The binder covers a long, helical surface of a nucleoside-diphosphate sugar epimerase from Bacillota, where leucines and isoleucines lie among polar and charged side chains. It is a 67-residue minibinder that lays two helices along this face. All structures and outcomes here come from computer prediction, and none has been measured in the laboratory.

Target: MSMPNIPDISPAISIDRDDVINLLLASIALEEIGLAHIINAEGEKIQFAIQNLNDAPSPPPTAAELILKINSSVNDTLAAAIKKELLLDQKLKQVIDLLKDDSND

Starting binder: NENIELQKELIEEIKELHDESKKIWEKVAKESGTEAMKEIEKKINERNESTLELLEEALEEYEKLLQ

This is the structural model for those sequences.
């Protein structure tokens, strides 16, 4: 059985070291942008809760309790986001080290 | 109260991480030198600044509400 006569173009997407590094950098950037969107949504949750309270003609007696619950949930999400951002920064530093080590190897 | 103080601490920590991330992305833009990486640096910094402004605004509105 002969292999398909596709020219050896599968290696035409040869994985160059610089291409791998750039792909890693782009991936980290996408994760950081996604994280910023999550953090932004948490700020919007607080603003929406306050807007709904201000728009109510007679705020219910549980309004403060609901806002505290929303704020607590936001704080949990922000704490998780901080941990992820720290890990992304560490990955980015490792990728920068690969850029510098290229001149030594 | 305690939740507000925690939220302030978390926002300050995010500020510090954004400043560190900004320095790292400046280095990436210099070392790579490509226009794509310079554009990515710009977009990340713009998003981080916008996000931080929104968080600070939301906290100020929350503090006014609870006085």
């Amino acid at each position: 059985m002969s292999m398909p006569n596709i020219p050896d173009i599968s290696p035409a997407i040869s994985i160059d070291r610089d291409d791998v590094i750039n792909l890693l950098l782009a991936s980290i950037a996408l994760e950081e942008i996604g994280l910023a969107h999550i953090i932004n949504a948490e700020g919007e949750k607080i603003q929406f809760a306050i807007q709904n309270l201000n728009d109510a003609p007679s705020p219910p007696p549980t309004a403060a309790e609901l806002i505290l619950k929303i704020n607590s949930s936001v704080n949990d999400t922000l704490a998780a986001a901080i941990k992820k951002e720290l890990l992304l920064d560490q990955k980015l530093k490792q990728v920068i080290d690969l850029l510098k080590d290229d001149s030594n190897d | 109260n305690e939740n507000i103080e925690l939220q302030k601490e978390l926002i300050e920590e995010i500020k510090e991480l954004h400043d560190e991330s900004k320095k790292i992305w400046e280095k990436v833009a210099k070392e790579s030198g490509t226009e794509a990486m310079k554009e990515i640096e710009k977009k990340i910094n713009e998003r981080n600044e916008s996000t931080l402004e929104l968080l600070e605004e939301a906290l100020e509105e929350y503090e006014k509400l609870l006085q």

Each variant is compared with the reference, the best design so far, which is initially the starting binder. Mutated residues always belong to the binder, and the partners they touch belong to the target.

Q: Leu10 in the first helix rests against target Asn75, Leu78, Ala79 and Ile82, while Glu31 grazes Leu99 and Lys100. What does L10T/E31D do?

A: Predicted affinity decreases, and the binder cannot be placed with confidence. Small, polar threonine probably covers the hydrophobic patch poorly, though Asp31 may contribute.

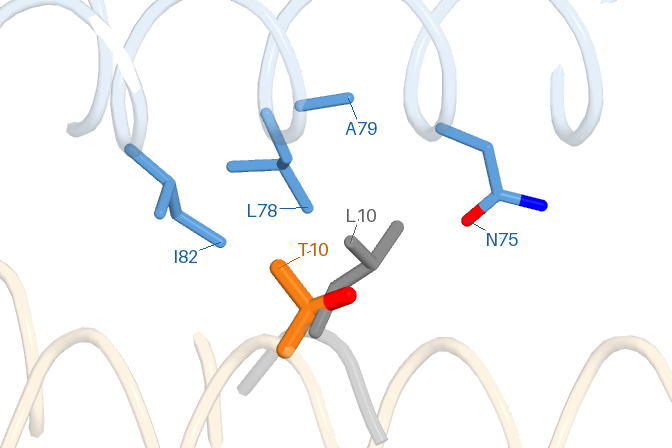
L10T beside target Asn75, Leu78, Ala79 and Ile82, with the old side chain gray, the new one orange and target residues blue. These views use one predicted model apiece and draw its polar contacts as dashes; the text counts only contacts that most of the models share.

Q: Glu20 forms a salt bridge with target Lys93. Trp25 lies against Ile28, Ala29, Leu92 and Glu32, hydrogen bonding to the last, and Leu55 touches Ile39 and Leu78. How does E20K/W25K/L55F fare?

A: It is a poorer predicted binder, with no reliable placement. Charge repulsion at Lys93, loss of the tryptophan ring and crowding at position 55 are all plausible causes.

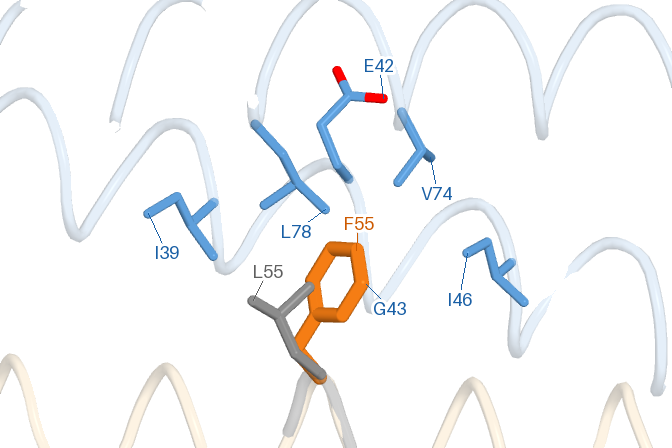
L55F with target Ile39, Ile46, Val74 and Leu78.

Q: Ile24 contacts target Asp89, Leu92 and Lys93, and Leu65 in the second helix contacts Leu53 and Ile67. What follows from I24L/L65F?

A: Predicted affinity increases greatly, and this becomes the reference. Leu24 additionally reaches Ile96, while Phe65 keeps the same partners. Binder Glu31 and Glu61 settle against target Leu99 and Gln47, respectively. Fuller hydrophobic packing is a likely reason, but the two mutations cannot be separated.

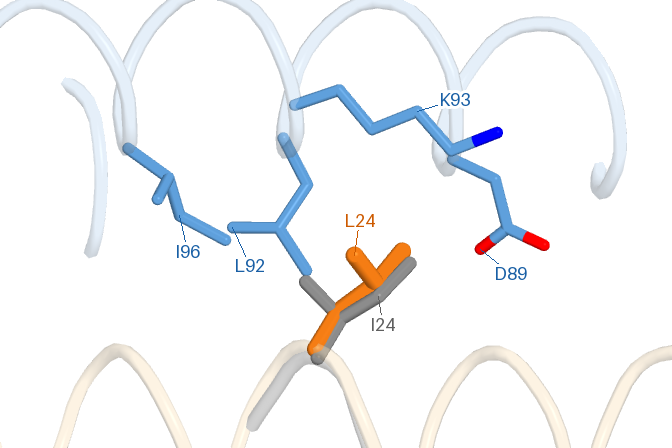
I24L with target Asp89, Leu92, Lys93 and Ile96.

Q: Gln7 hydrogen bonds to target Asn75, and Ala58 sits against Gly43, Ile46 and Gln47. What is the effect of Q7N/A58Y?

A: The pair is predicted to weaken binding. Asn7 bonds to Asn71 and Asn75, and Tyr58 touches Ile46 and Val74. Binder Thr51 and Glu61 lose their hydrogen bonds to the target, suggesting that the bulky ring may displace the second helix.

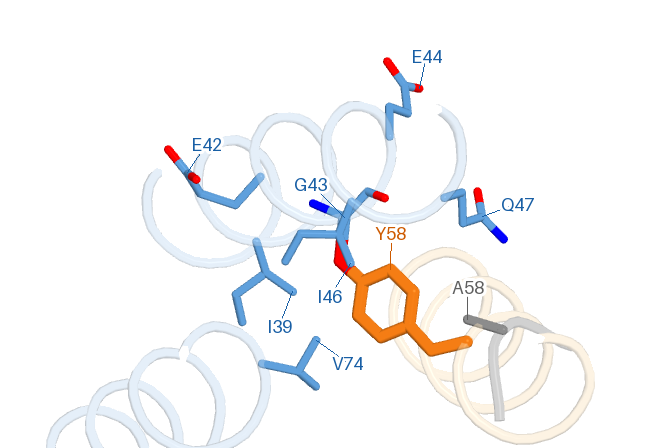
A58Y with target Gly43, Ile46, Gln47 and Val74.

Q: Lys27 only brushes target Ile96. What happens with K27E?

A: This mutation is predicted to stabilize the complex and is carried forward. Glu27 lies against Ile96 and Lys100 and forms a salt bridge with the latter. Reversing the charge probably turns repulsion from that lysine into attraction.

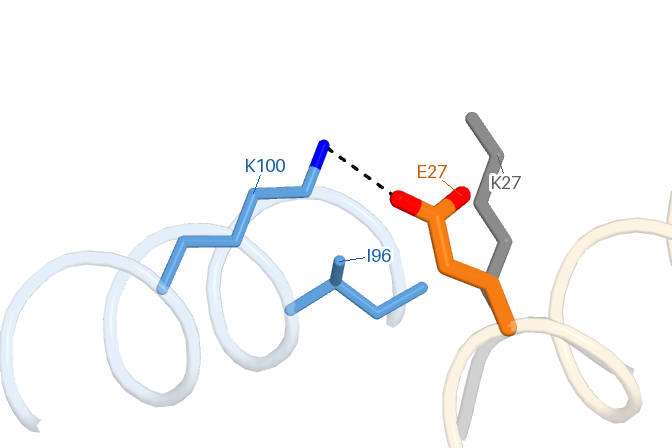
K27E with target Ile96 and Lys100.

Q: Leu24 touches target Asp89, Leu92, Lys93 and Ile96, Glu26 has no lasting partner, and Asn48 grazes Ala36. How does L24I/E26K/N48Q compare?

A: It is far less likely to bind, by the model, and its position on the target is uncertain. Restoring isoleucine may undo useful packing, but either other mutation could also be responsible.

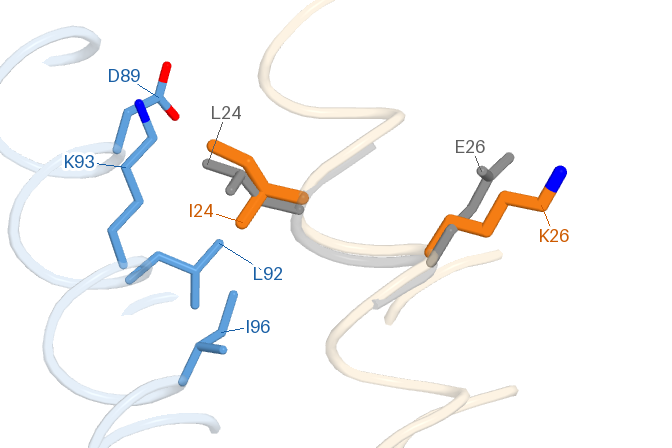
L24I and E26K with target Asp89, Leu92, Lys93 and Ile96.

Q: Ser21 hydrogen bonds to target Glu32, and Leu24 occupies its site by Leu92 and Ile96. What does S21R/L24W do?

A: Predicted affinity is about unchanged, so the reference stays. Arg21 forms salt bridges with Glu32, Glu85 and Asp89, while Trp24 bonds to Asp89 and retains the hydrophobic contacts. Binder Glu20 loses its bridge to target Lys93. That loss, and the cost of stripping water from charged groups, may offset the gains.

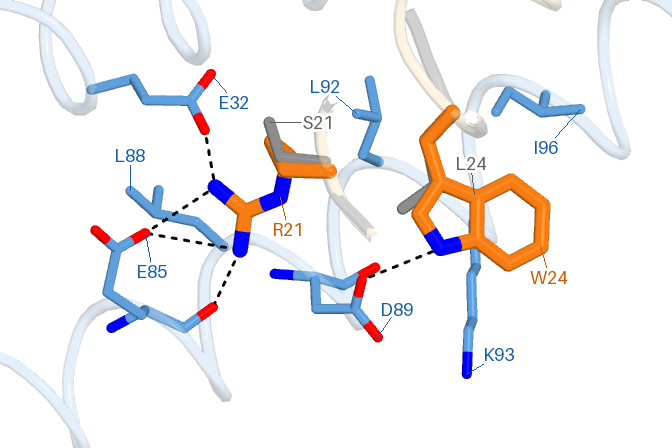
L24W and S21R with target Glu32, Glu85, Asp89, Leu92 and Ile96.

Q: Ser32 has no persistent contact, and Arg47 leans on target His37 and hydrogen bonds to it. What comes of S32T/R47H?

A: The variant is a better predicted binder and becomes the reference. Thr32 touches Leu99, and His47 rests on both Ile33 and His37. Threonine's extra methyl group and histidine's compact ring may each improve packing.

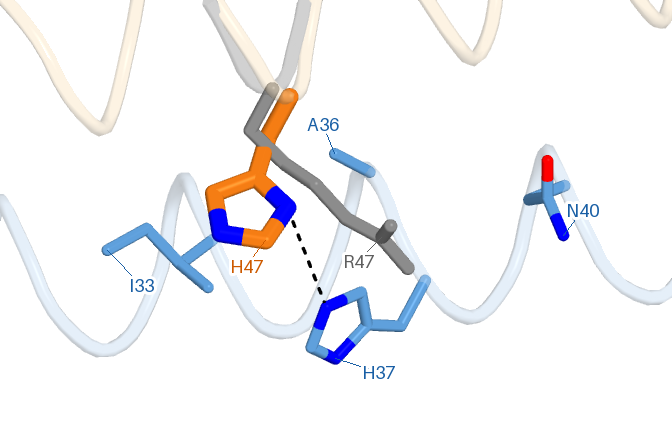
R47H with target Ile33, Ala36, His37 and Asn40.

Q: Binder Ala36 makes no lasting contact with the target. What is the effect of A36Q?

A: Predicted affinity decreases sharply. Gln36 has no regular partner either, so the contacts do not explain the result. An effect on the binder's own fold is possible.

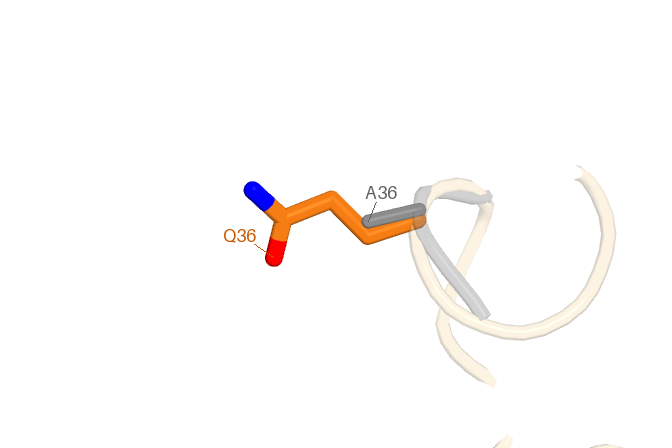
A36Q, with no target residue near enough to be drawn.

Q: Asn48 just reaches target Ala36. How does N48H fare?

A: It is predicted to destabilize the complex. His48 merely skims Glu32 and Glu85, so in this setting the ring may add bulk without a firm interaction in return.

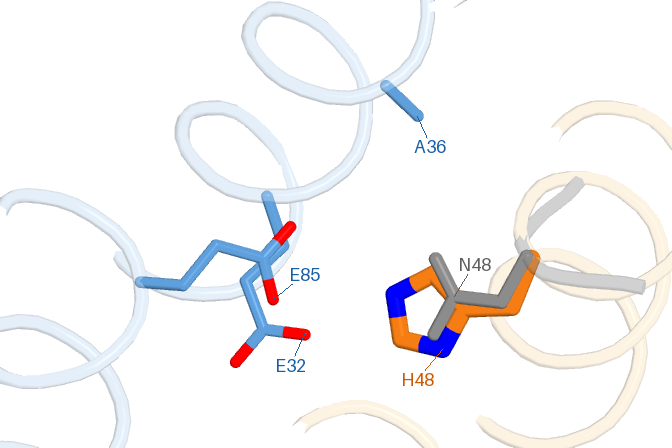
N48H with target Glu32, Ala36 and Glu85.

Q: Glu9 and Asp19 have no stable target partners, and Asn48 grazes Ala36. What does E9R/D19E/N48H give?

A: Predicted binding stays about level, and the reference is kept. Arg9 and Glu19 make no lasting contacts, and His48 skims Glu32. Binder Ile14 gains target Leu78 and Thr51 bonds to Asn40, while Leu54 loses Gln47. The first two mutations seem to offset the cost of His48 indirectly.

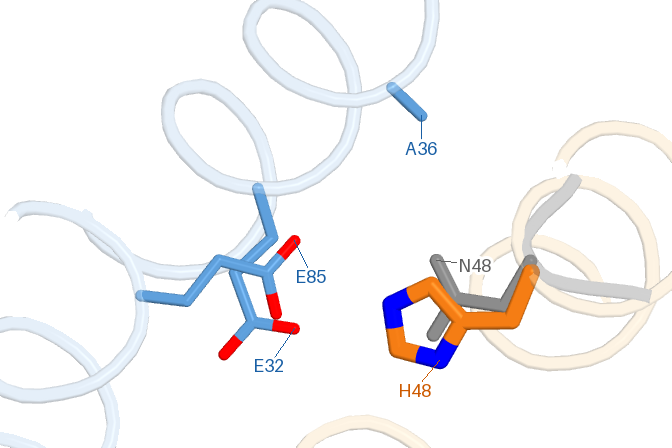
N48H near target Glu32, Ala36 and Glu85.

Q: Ser21 bonds to target Glu32, His47 touches Ile33 and His37, and Phe65 covers Ile50, Leu53 and Ile67. What follows from S21I/H47N/F65E?

A: The model makes this variant less likely to bind. Ile21 touches Glu32 and Glu85 without a hydrogen bond, and Asn47 hardly reaches its neighbors. Glu65 keeps Ile50 and bonds to Asn54 but gives up Leu53 and Ile67. Binder Trp25 also loses target Glu32. A charge probably suits the hydrophobic patch at position 65 poorly, though all three sites lose something.

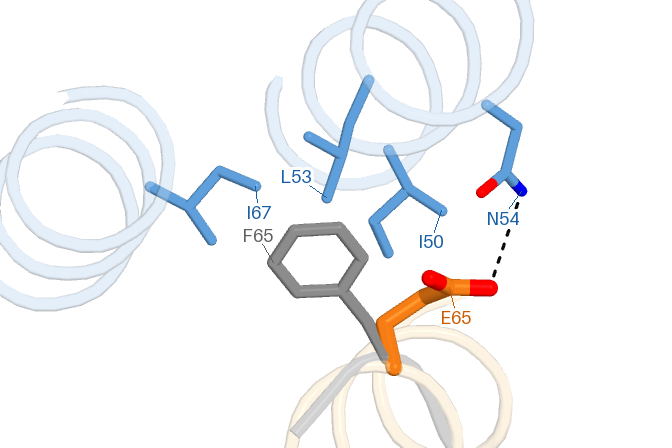
F65E with target Ile50, Leu53, Asn54 and Ile67.

Q: Leu17 lies against target Ile82, Glu85 and Leu86, Glu27 pairs with Lys100, and Ala58 meets Gly43, Ile46 and Gln47. How does L17Y/E27D/A58E compare?

A: It is a much poorer predicted binder. Tyr17 keeps the same partners and Asp27 keeps the salt bridge, but Glu58 loses Gly43. Binder Gln7 and Glu61 lose hydrogen bonds to target Asn75 and Gln47. As with tyrosine, a larger residue at position 58 may disturb a close fit, although its share is unknown.

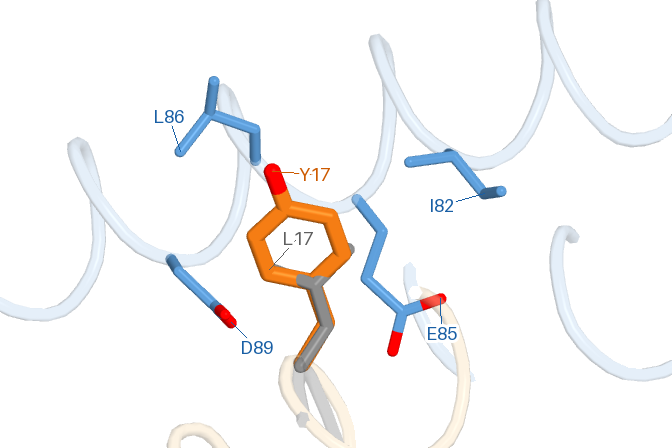
L17Y with target Ile82, Glu85, Leu86 and Asp89.

Q: Glu9 and Asp19 lack steady contacts, while His47 rests on target Ile33 and His37. What happens with E9R/D19E/H47R?

A: Predicted affinity decreases. Arg9 and Glu19 again find no partners, and Arg47 touches only Ile33. Since the first two mutations were tolerated earlier, arginine at position 47 is the likelier cause.

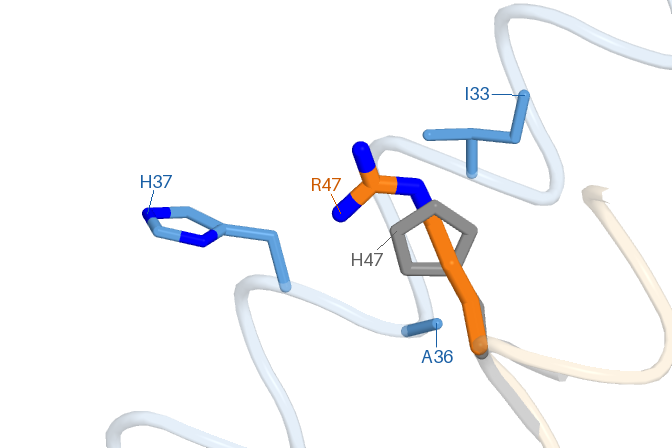
H47R with target Ile33, Ala36 and His37.

Q: Leu17 touches target Ile82, Glu85 and Leu86, His47 touches Ile33 and His37, and Phe65 touches Ile50, Leu53 and Ile67. What does L17A/H47R/F65L do?

A: Together they are predicted to weaken binding. Ala17 retains only Glu85, Arg47 bonds to His37 but leaves Ile33, and Leu65 loses Ile50. Each site gives up hydrophobic contact, which probably accounts for the decline.

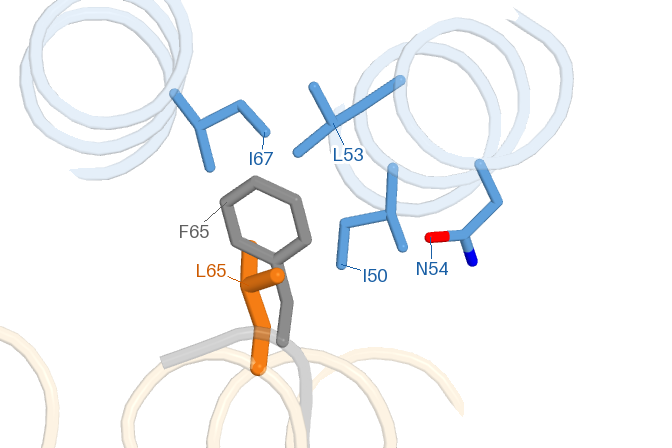
F65L with target Ile50, Leu53, Asn54 and Ile67.

Q: Glu13 leans on target Ile82, and Ile44 sits against Ala29 and Ile33. What is the effect of E13N/I44A?

A: The pair is predicted to destabilize the complex substantially. Asn13 still touches Ile82, but Ala44 has no lasting contact, and binder Trp25 loses its packing against target Glu32. Alanine probably leaves a gap, and asparagine's low helix propensity may add to the cost.

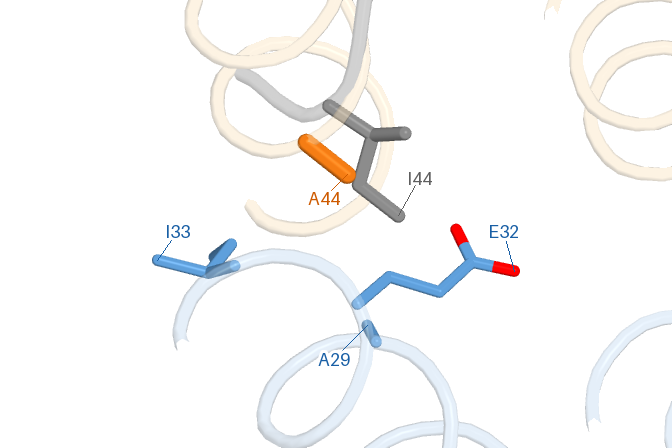
I44A with target Ala29, Glu32 and Ile33.

Q: Lys43 has no regular partner on the target. How does K43L fare?

A: Predicted affinity is essentially the same, and the mutation is not kept. Leu43 reaches Ile33, but this apparently peripheral contact seems to add little.

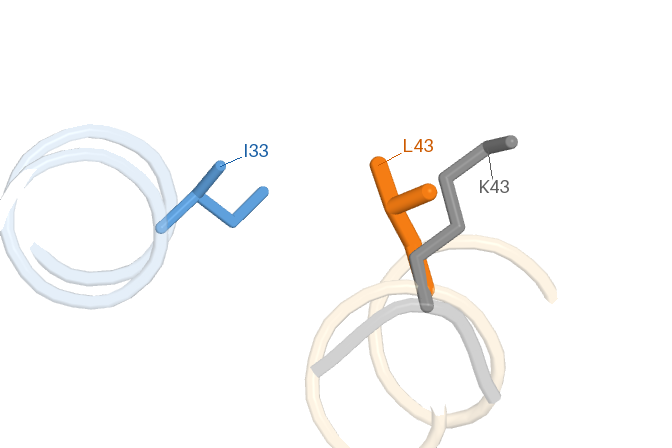
K43L with target Ile33.

Q: His47 lies on target Ile33 and His37, and Asn48 brushes Ala36. What comes of H47R/N48H?

A: The variant is less likely to bind, by the model. Arg47 touches Ala36 and bonds to His37 but loses Ile33, while His48 only skims Glu32 and Glu85. N48H was unfavorable alone, so arginine's role is unclear.

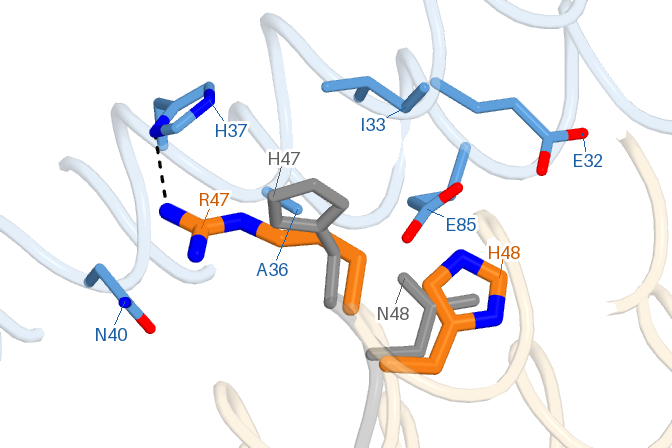
H47R and N48H with target Glu32, Ile33, Ala36, His37 and Glu85.

Q: His18 grazes target Glu85, Asn48 grazes Ala36, and Leu66 has no lasting contact. What does H18F/N48H/L66V do?

A: The combination is predicted to strengthen binding and becomes the reference. Phe18 rests on Glu85, Val66 brushes Leu68, and His48 now hydrogen bonds to Glu32, while binder Trp25 loses its bond to that residue. Binder Ile14, Ile44 and Leu54 gain contacts with target Leu78, Glu32 and Gly43, respectively. The accompanying mutations may help position His48, whose value appears to depend on context.

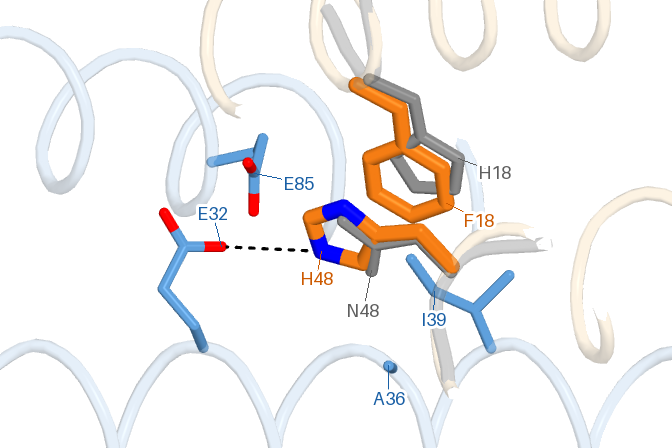
N48H and H18F with target Glu32, Ala36, Ile39 and Glu85.

The best design overall carries H18F/I24L/K27E/S32T/R47H/N48H/L65F/L66V. It is a far better predicted binder than the starting sequence, and its interface is modelled with confidence.

Final binder: NENIELQKELIEEIKELFDESKKLWEEVAKETGTEAMKEIEKKINEHHESTLELLEEALEEYEKFVQ

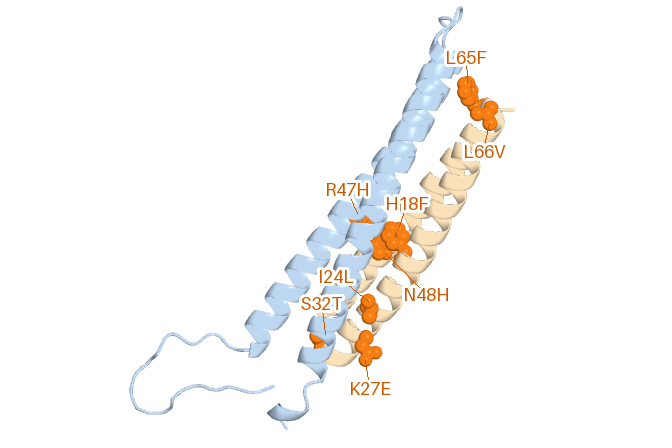
The whole final complex, with the target pale blue, the binder pale orange and side chains that differ from the start as orange spheres.

For this target, the predictions favor hydrophobic coverage along both binder helices. On the first, Leu10, Ile14 and Leu17 cover the stretch around target Leu78, Ile82 and Leu86, while Leu24, Trp25 and Val28 surround target Leu92. On the second, they favor Ile44 against target Ala29 and Ile33, Leu55 against Ile39 and Leu78, a small Ala58 facing Gly43, and aromatic Phe65 over Leu53 and Ile67. Most of these preferences are inferred from contacts and combined mutations.

Among polar positions, the clearest predicted gain is glutamate at binder position 27, opposite target Lys100. The favored design also keeps Glu20 paired with target Lys93 and Gln7 bonded to Asn71 and Asn75. Histidine appears preferable to arginine at position 47, whereas His48 accompanies a gain only alongside H18F/L66V.

The predictions argue against shrinking the hydrophobic anchors or making them charged, enlarging position 58, and putting glutamine at binder position 36. Extra salt bridges or peripheral contacts do not by themselves ensure higher predicted affinity.